The target was ribosomal protein L7Ae/L30e/S12e/Gadd45, from bacteria.

Target sequence: MKEAKLISLLGLAQKAGKLVTGEFAVEKAVKAGKAKMVLIAADASANTKDRFRSMTAFYQVAHYEVASKEQLGSATGKMHRASVAVLDVGFCDAIKRMIEKTDQ

Starting nanobody, numbered sequentially rather than by an antibody scheme: DVQLVESGGGLVQPGGSLRLSCAASGFISLKNAMGWFRQAPGKEREFIGAIFVEEGITFYAVSVKGRFTISRDNSKNTLYLQMNSLRPEDTAVYYCAAFGADEDYGGEKKEYWGQGTLVTVSS

Here is the predicted structure of the unmutated complex.
């Protein structure tokens, strides 16, 4: 249920120019202070998840493990993506609200 | 599938107001997000704001926050953009868009765009 809404929002954010995807690009955006949130696919490898958990904790960037590599890829026009960085606080607030509603 | 048709564009003086409509033909899911974009001549397309169809929650780009309001008429399948305090910088072709996922096709992204309506803000 919530994945379809997440994919809709990410598609909109990509067209607004407020996403980057790909592990290198996401890492660069986090280190440069441009990433306001990082989404990691729930089915990403343990090594990938651990690396992003550590990096986002160090740089104090919000981190959520949601959806699948297929879904994150689809939302950004790619086949599979383990990670996505959101560059805009308005989109981050919308995504947080969606994720937190699912967890409640 | 979904077709979007914008209307309500035109010429307006600075400080004026204008309401754009986006009529959707076809099904708009509660899981969809809908939004407005604009493109001024020689510039890249700019995000204006969006609404989540189910929740009715809206958010806006900084450049229009406080001046523009997005709403949707549930009974008419129509999205609106109320533009107030218009400035020459708001001159652009305004586009309505709808974004969703096709759960029958593994969550593949679906996006739909209208043809655009021209808004000119000039003395």
């Amino acid at each position: 249920m919530k994945e379809a809404k997440l994919i809709s929002l990410l598609g909109l954010a990509q067209k607004a120019g407020k996403l980057v995807t790909g592990e290198f690009a996401v890492e660069k955006a986090v280190k440069a202070g441009k990433a306001k949130m990082v989404l990691i696919a729930a089915d990403a490898s343990a090594n990938t998840k651990d690396r992003f958990r550590s990096m986002t904790a160090f740089y104090q960037v919000a981190h959520y493990e949601v959806a699948s590599k297929e879904q994150l890829g689809s939302a950004t026009g790619k086949m599979h993506r383990a990670s996505v960085a959101v560059l805009d606080v308005g989109f981050c607030d919308a995504i947080k609200r969606m994720i937190e509603k699912t967890d409640q | 599938d979904v077709q979007l048709v914008e209307s309500g564009g035109g010429l307006v003086q600075p400080g004026g107001s204008l309401r754009l409509s986006c009529a959707a033909s076809g099904f708009i899911s509660l899981k969809n997000a809908m939004g407005w974009f604009r493109q001024a001549p020689g510039k890249e397309r700019e995000f204006i704001g969006a609404i989540f169809v189910e929740e009715g929650i809206t958010f806006y780009a900084v450049s229009v926050k406080g001046r523009f309001t997005i709403s949707r008429d549930n009974s008419k399948n129509t999205l609106y953009l109320q533009m107030n305090s218009l400035r020459p910088e708001d001159t652009a072709v305004y586009y309505c868009a709808a974004f969703g996922a096709d759960e029958d096709y593994g969550g593949e992204k679906k996006e739909y765009w209208g043809q655009g309506t021209l808004v000119t803000v000039s003395s």

All structures and outcomes described here were computed, not measured, and remain likely but unverified predictions.

The first trial, E111W in the binder's CDR3, was predicted to be deleterious. E111 had rested against K15 of the target and formed a salt bridge with it, whereas the tryptophan variant could not be placed reliably on the target. A bulky, uncharged ring cannot form that ion pair, which may explain the result. The starting design remained the incumbent, the best design so far.

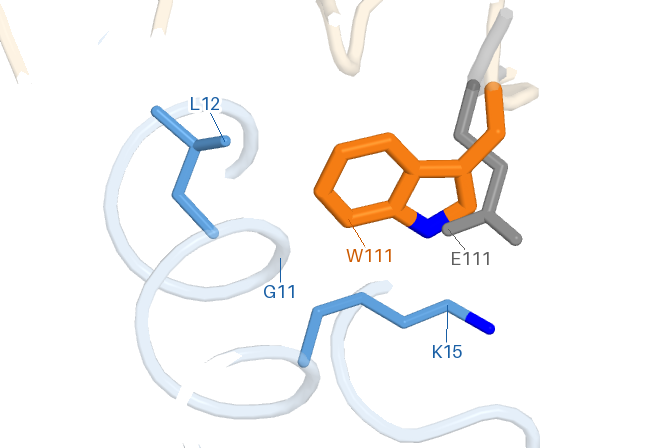
E111W beside target G11, L12 and K15, with the old side chain in gray, the new one in orange and target residues in blue. The close-ups each come from a single predicted structure, whose polar contacts are dashed; the text follows the consensus of the predictions, so the two can differ.

N32D, in CDR1, was also predicted to be deleterious. The asparagine had only grazed target S8, and the mutant had no dependable binding geometry. Aspartate has nearly the same shape, so the likely problem was its added charge or its lack of a side-chain hydrogen bond donor.

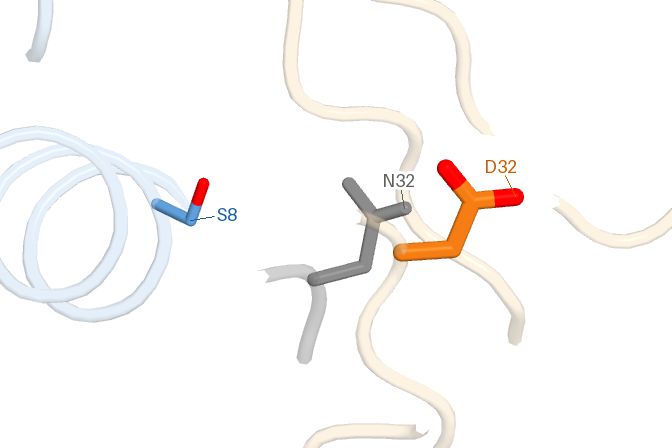
The N32D mutation next to S8 of the target.

At the neighboring position, A33Y was predicted to be deleterious. The alanine had made slight contact with target S8 and L12, and no clear complex emerged with tyrosine. A light contact need not mean spare room, and the large ring probably crowded this part of the target helix.

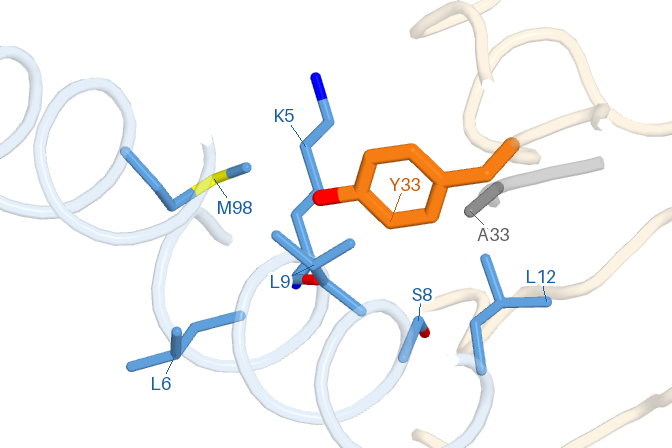
A33Y among target residues K5, L6, S8, L9, L12 and M98.

The prediction for F99L, in CDR3, was strongly deleterious. F99 had lain across target S8, G11, L12 and K15, with a hydrogen bond from its backbone to S8. A glycine such as G11 leaves a shallow hollow on a helix, which a flat ring can cover. The leucine variant's placement was uncertain, but its poor showing suggested that hydrophobicity alone was insufficient here.

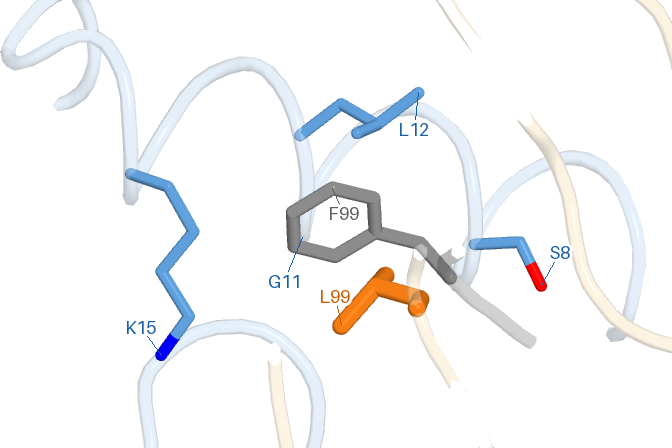
F99L with target S8, G11, L12 and K15.

Placing an acid at the same position, F99E, was predicted to be deleterious. The glutamate still touched target G11 and formed a salt bridge with K15, but it gave up the ring's contacts with S8 and L12. The binder shifted: its F37 and E55 gained packing against target L12 and K5, respectively, while its K31, A50 and F52 lost packing against target K5, L12 and A94. The new ion pair apparently did not repay the loss of the ring.

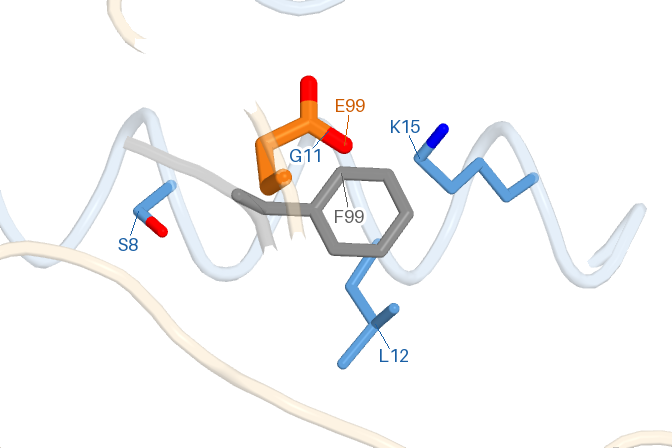
F99E against the target helix at S8, G11, L12 and K15.

In CDR2, the mutation E54Q was predicted to be deleterious. E54 had lain alongside target K5 in a salt bridge, and with glutamine the binder's position became doubtful. Because glutamine keeps the length of glutamate while removing its charge, the comparison pointed to the charge as the useful feature.

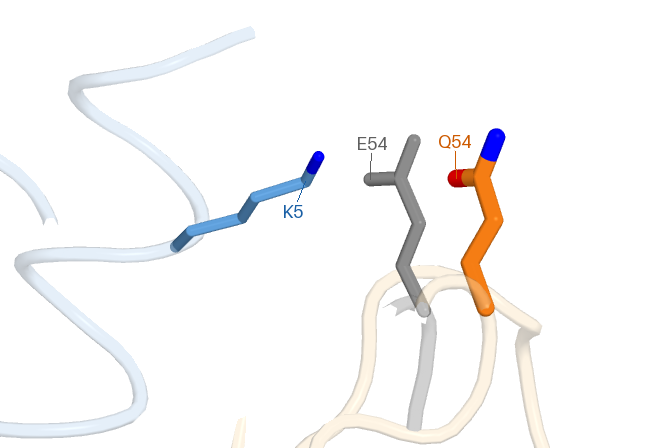
E54Q and target residue K5.

F99N was predicted to be strongly deleterious. The variant yielded no trustworthy model of the complex. Asparagine is short and polar, and it presumably could not replace the broad nonpolar surface that phenylalanine had laid over target G11 and L12.

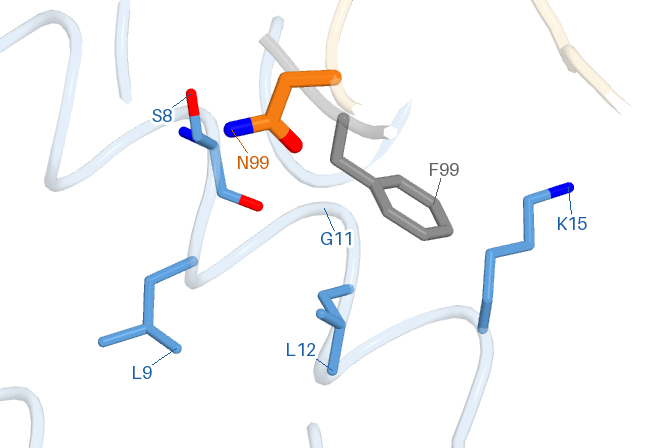
F99N laid onto the earlier design's pose, with target S8, L9, G11, L12 and K15.

The next trial, F99I, gave a deleterious prediction. Where the ring had spanned the target helix from S8 to K15, isoleucine produced no well-defined arrangement. It is nonpolar, but it branches close to the backbone and probably lacked the reach and flatness of phenylalanine. The contacts did not explain why it cost less than leucine.

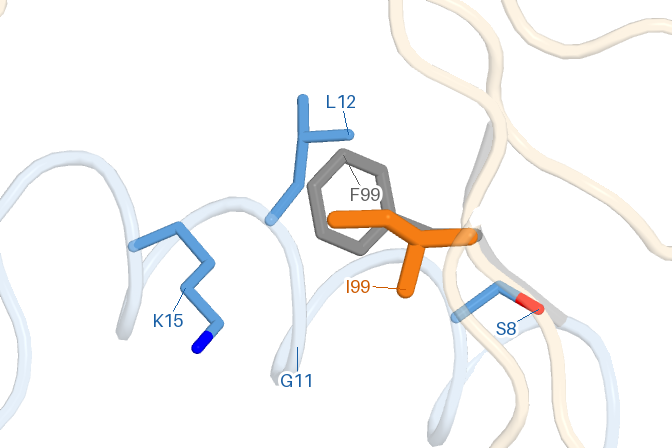
F99I shown with S8, G11, L12 and K15 of the target.

Further along CDR3, G106R was predicted to be deleterious. G106 had made no lasting contact with the target, and the arginine variant could not be positioned with confidence, so the contacts offered no explanation. One possibility was that the loop needed a backbone conformation that glycine adopts more easily than other residues.

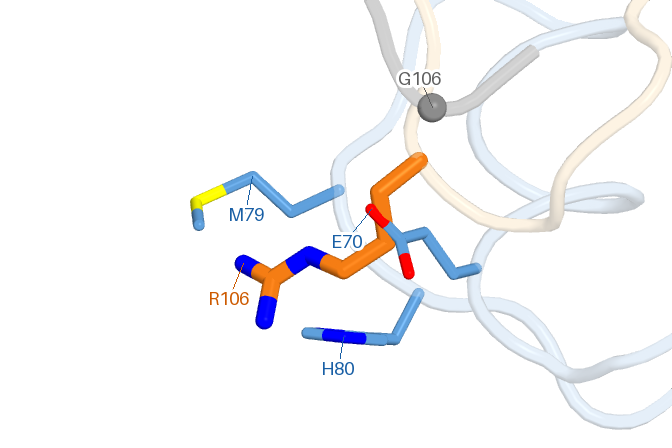
G106R laid onto the earlier design's pose, near target E70, M79 and H80.

Enlarging the aromatic side chain with F99W was predicted to be strongly deleterious. No reliable binding mode replaced the one in which phenylalanine had fitted among target S8, G11, L12 and K15. Aromatic character was evidently not enough, and the larger indole may have exceeded the space available.

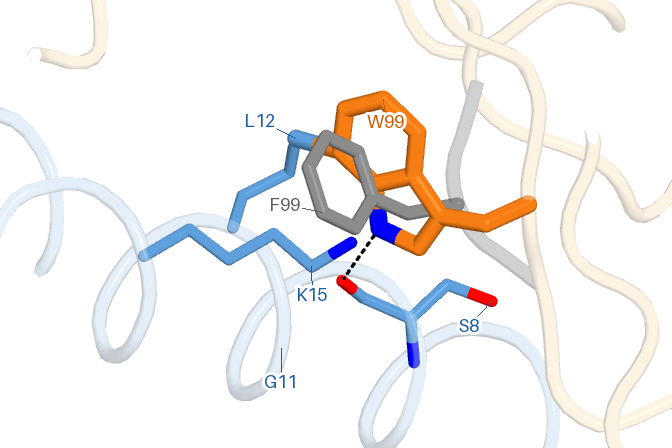
F99W alongside target residues S8, G11, L12 and K15.

K109L, also in CDR3, was predicted to be beneficial. The lysine had packed only against target A75. Leucine kept that contact, added target I7 and G11, and made a backbone hydrogen bond to target S74. Elsewhere, binder A33 settled against target L12, while binder K31 lost its backbone hydrogen bond to target S8 and binder E55 its salt bridge to target K5. The nonpolar patch formed by I7, G11 and A75 probably suited leucine better than a charged side chain. This variant became the incumbent.

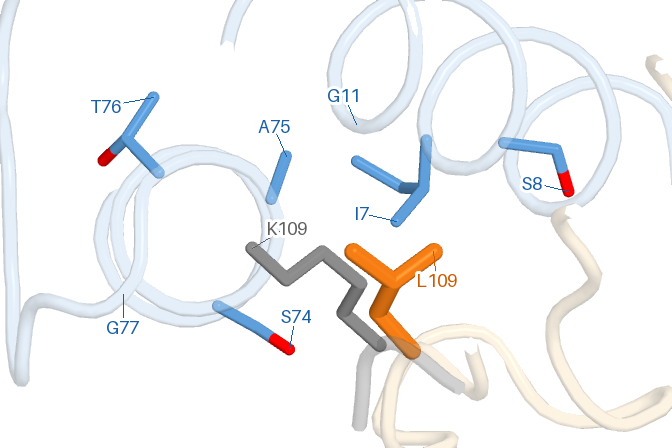
K109L with target I7, S8, G11 and the stretch from S74 to G77.

On that new background, F99Q was predicted to be strongly deleterious. F99 had still covered target S8, G11, L12 and K15 in the incumbent, but the glutamine variant found no convincing orientation. Its flexible amide offered neither the ring's surface nor the charge with which glutamate had paired with K15, which may account for the size of the loss.

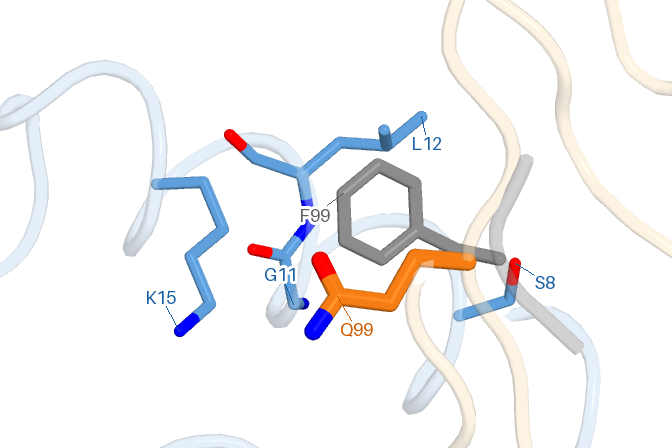
F99Q facing target S8, G11, L12 and K15.

The CDR2 mutation F52L was predicted to be beneficial. In the incumbent, phenylalanine had touched target L9 and A94, whereas leucine touched L9 and M98. Binder F59 took up the contact with target A94 and binder E55 regained its salt bridge to target K5, although binder A33 lost its packing against target L12. A smaller hydrophobic residue may have let the neighboring side chains settle more favorably. F52L was carried forward with K109L.

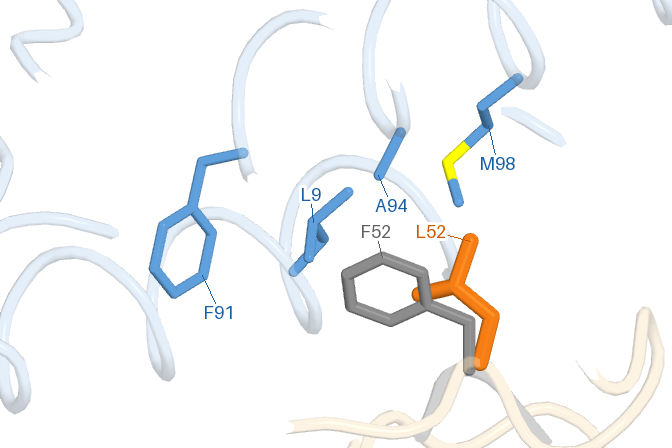
F52L among target residues L9, F91, A94 and M98.

For K31I, in CDR1, the predicted effect was beneficial. The lysine had leaned on target K5, but isoleucine made no persistent contact with the target. Instead, the adjacent binder residue N32 packed against target K5 and formed hydrogen bonds to target S8 and the backbone of A4. Binder A33 lost its packing against S8, and binder F99 its backbone hydrogen bond to the same residue. The benefit was probably indirect: removing a positive charge near K5 may have let the loop bring N32 into place. K31I joined the incumbent.

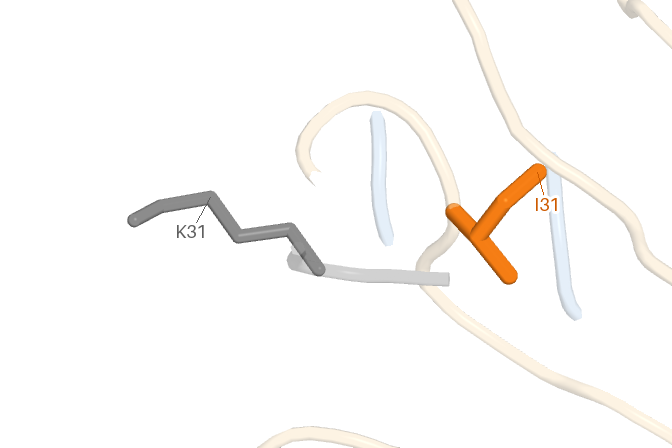
K31I with the old binder laid onto the new pose, where no target residue is close enough to be drawn.

G107D, in CDR3, was predicted to be neutral. Glycine had only brushed target I7 and S74. Aspartate formed a hydrogen bond to target Q71, but binder N32 lost its bond to the backbone of target A4. The gain and the loss may have offset each other, and the mutation was not kept.

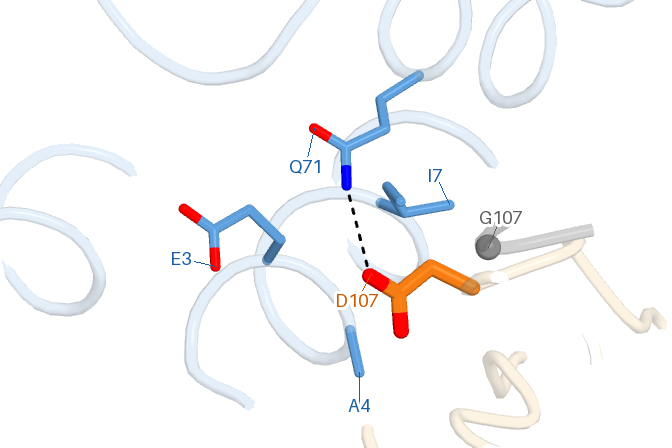
G107D near target E3, A4, I7 and Q71.

Back in CDR2, L52W was predicted to be deleterious. Leucine contacted target L9 in this incumbent, and tryptophan reached both L9 and M98. However, binder N32 lost its hydrogen bond to the backbone of target A4, binder E55 its salt bridge to target K5, and binder F59 its contact with target A94. The bulky ring seemed to gain contact at its neighbors' expense, consistent with the earlier preference for leucine over phenylalanine. L52 was retained.

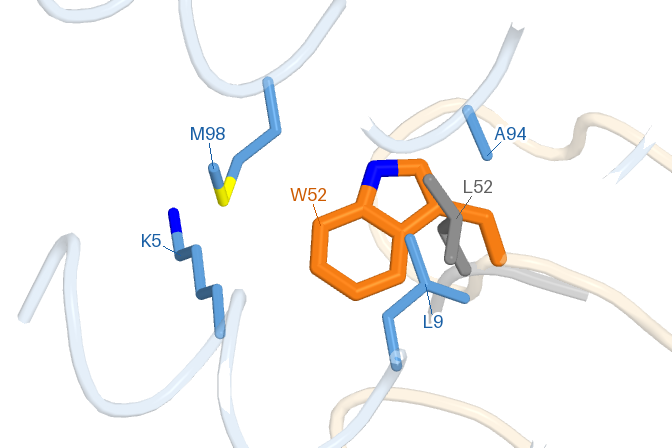
L52W with K5, L9, A94 and M98 of the target.

Shortening a CDR3 acid with E111D was predicted to be neutral. Aspartate preserved the salt bridge to target K15 but no longer packed against that lysine. Together with E111W, this suggested that the negative charge mattered more than the packing. The incumbent kept its glutamate.

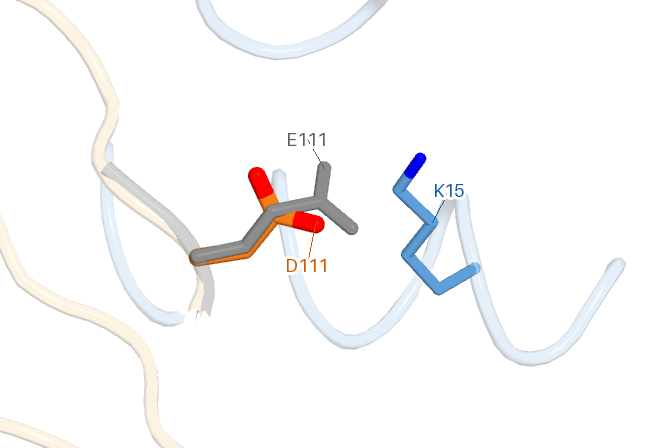
E111D beside target residue K15.

The best design of the series carried K31I, F52L and K109L. It ranked far above the starting design, and its interface was predicted with confidence.

Final sequence: DVQLVESGGGLVQPGGSLRLSCAASGFISLINAMGWFRQAPGKEREFIGAILVEEGITFYAVSVKGRFTISRDNSKNTLYLQMNSLRPEDTAVYYCAAFGADEDYGGELKEYWGQGTLVTVSS

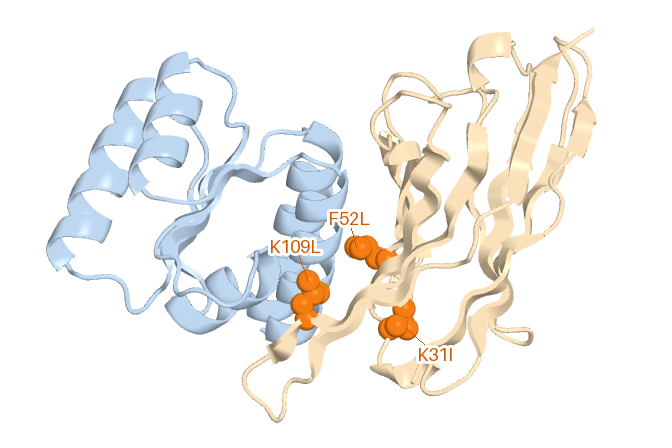
The whole final complex, with the target in pale blue, the binder in pale orange and the side chains that differ from the start as orange spheres.

The predictions favored a binder that covered the target's helical surface with nonpolar side chains of well-matched size. Binder position 99 called for phenylalanine over target S8, G11, L12 and K15, since every replacement tried, whether aliphatic, polar, acidic or a larger aromatic, fared worse. Leucine was preferred at binder position 109, against target I7, G11 and A75, and at position 52, against target L9. Binder F37, F47, A50 and F59 extended this surface over target L12, A16, F91 and A94, although no trial tested them.

Around that core, the predictions favored acids facing the target's lysines: binder E54 and E55 at target K5, and either glutamate or aspartate at binder position 111 for target K15. In CDR1, they preferred isoleucine to lysine at position 31, beside an N32 that could hydrogen bond to target A4 and S8. They argued against removing the charge at binder position 54 or 111, placing an acid at 32, exchanging G106 for arginine, or introducing large rings at 33 and 52.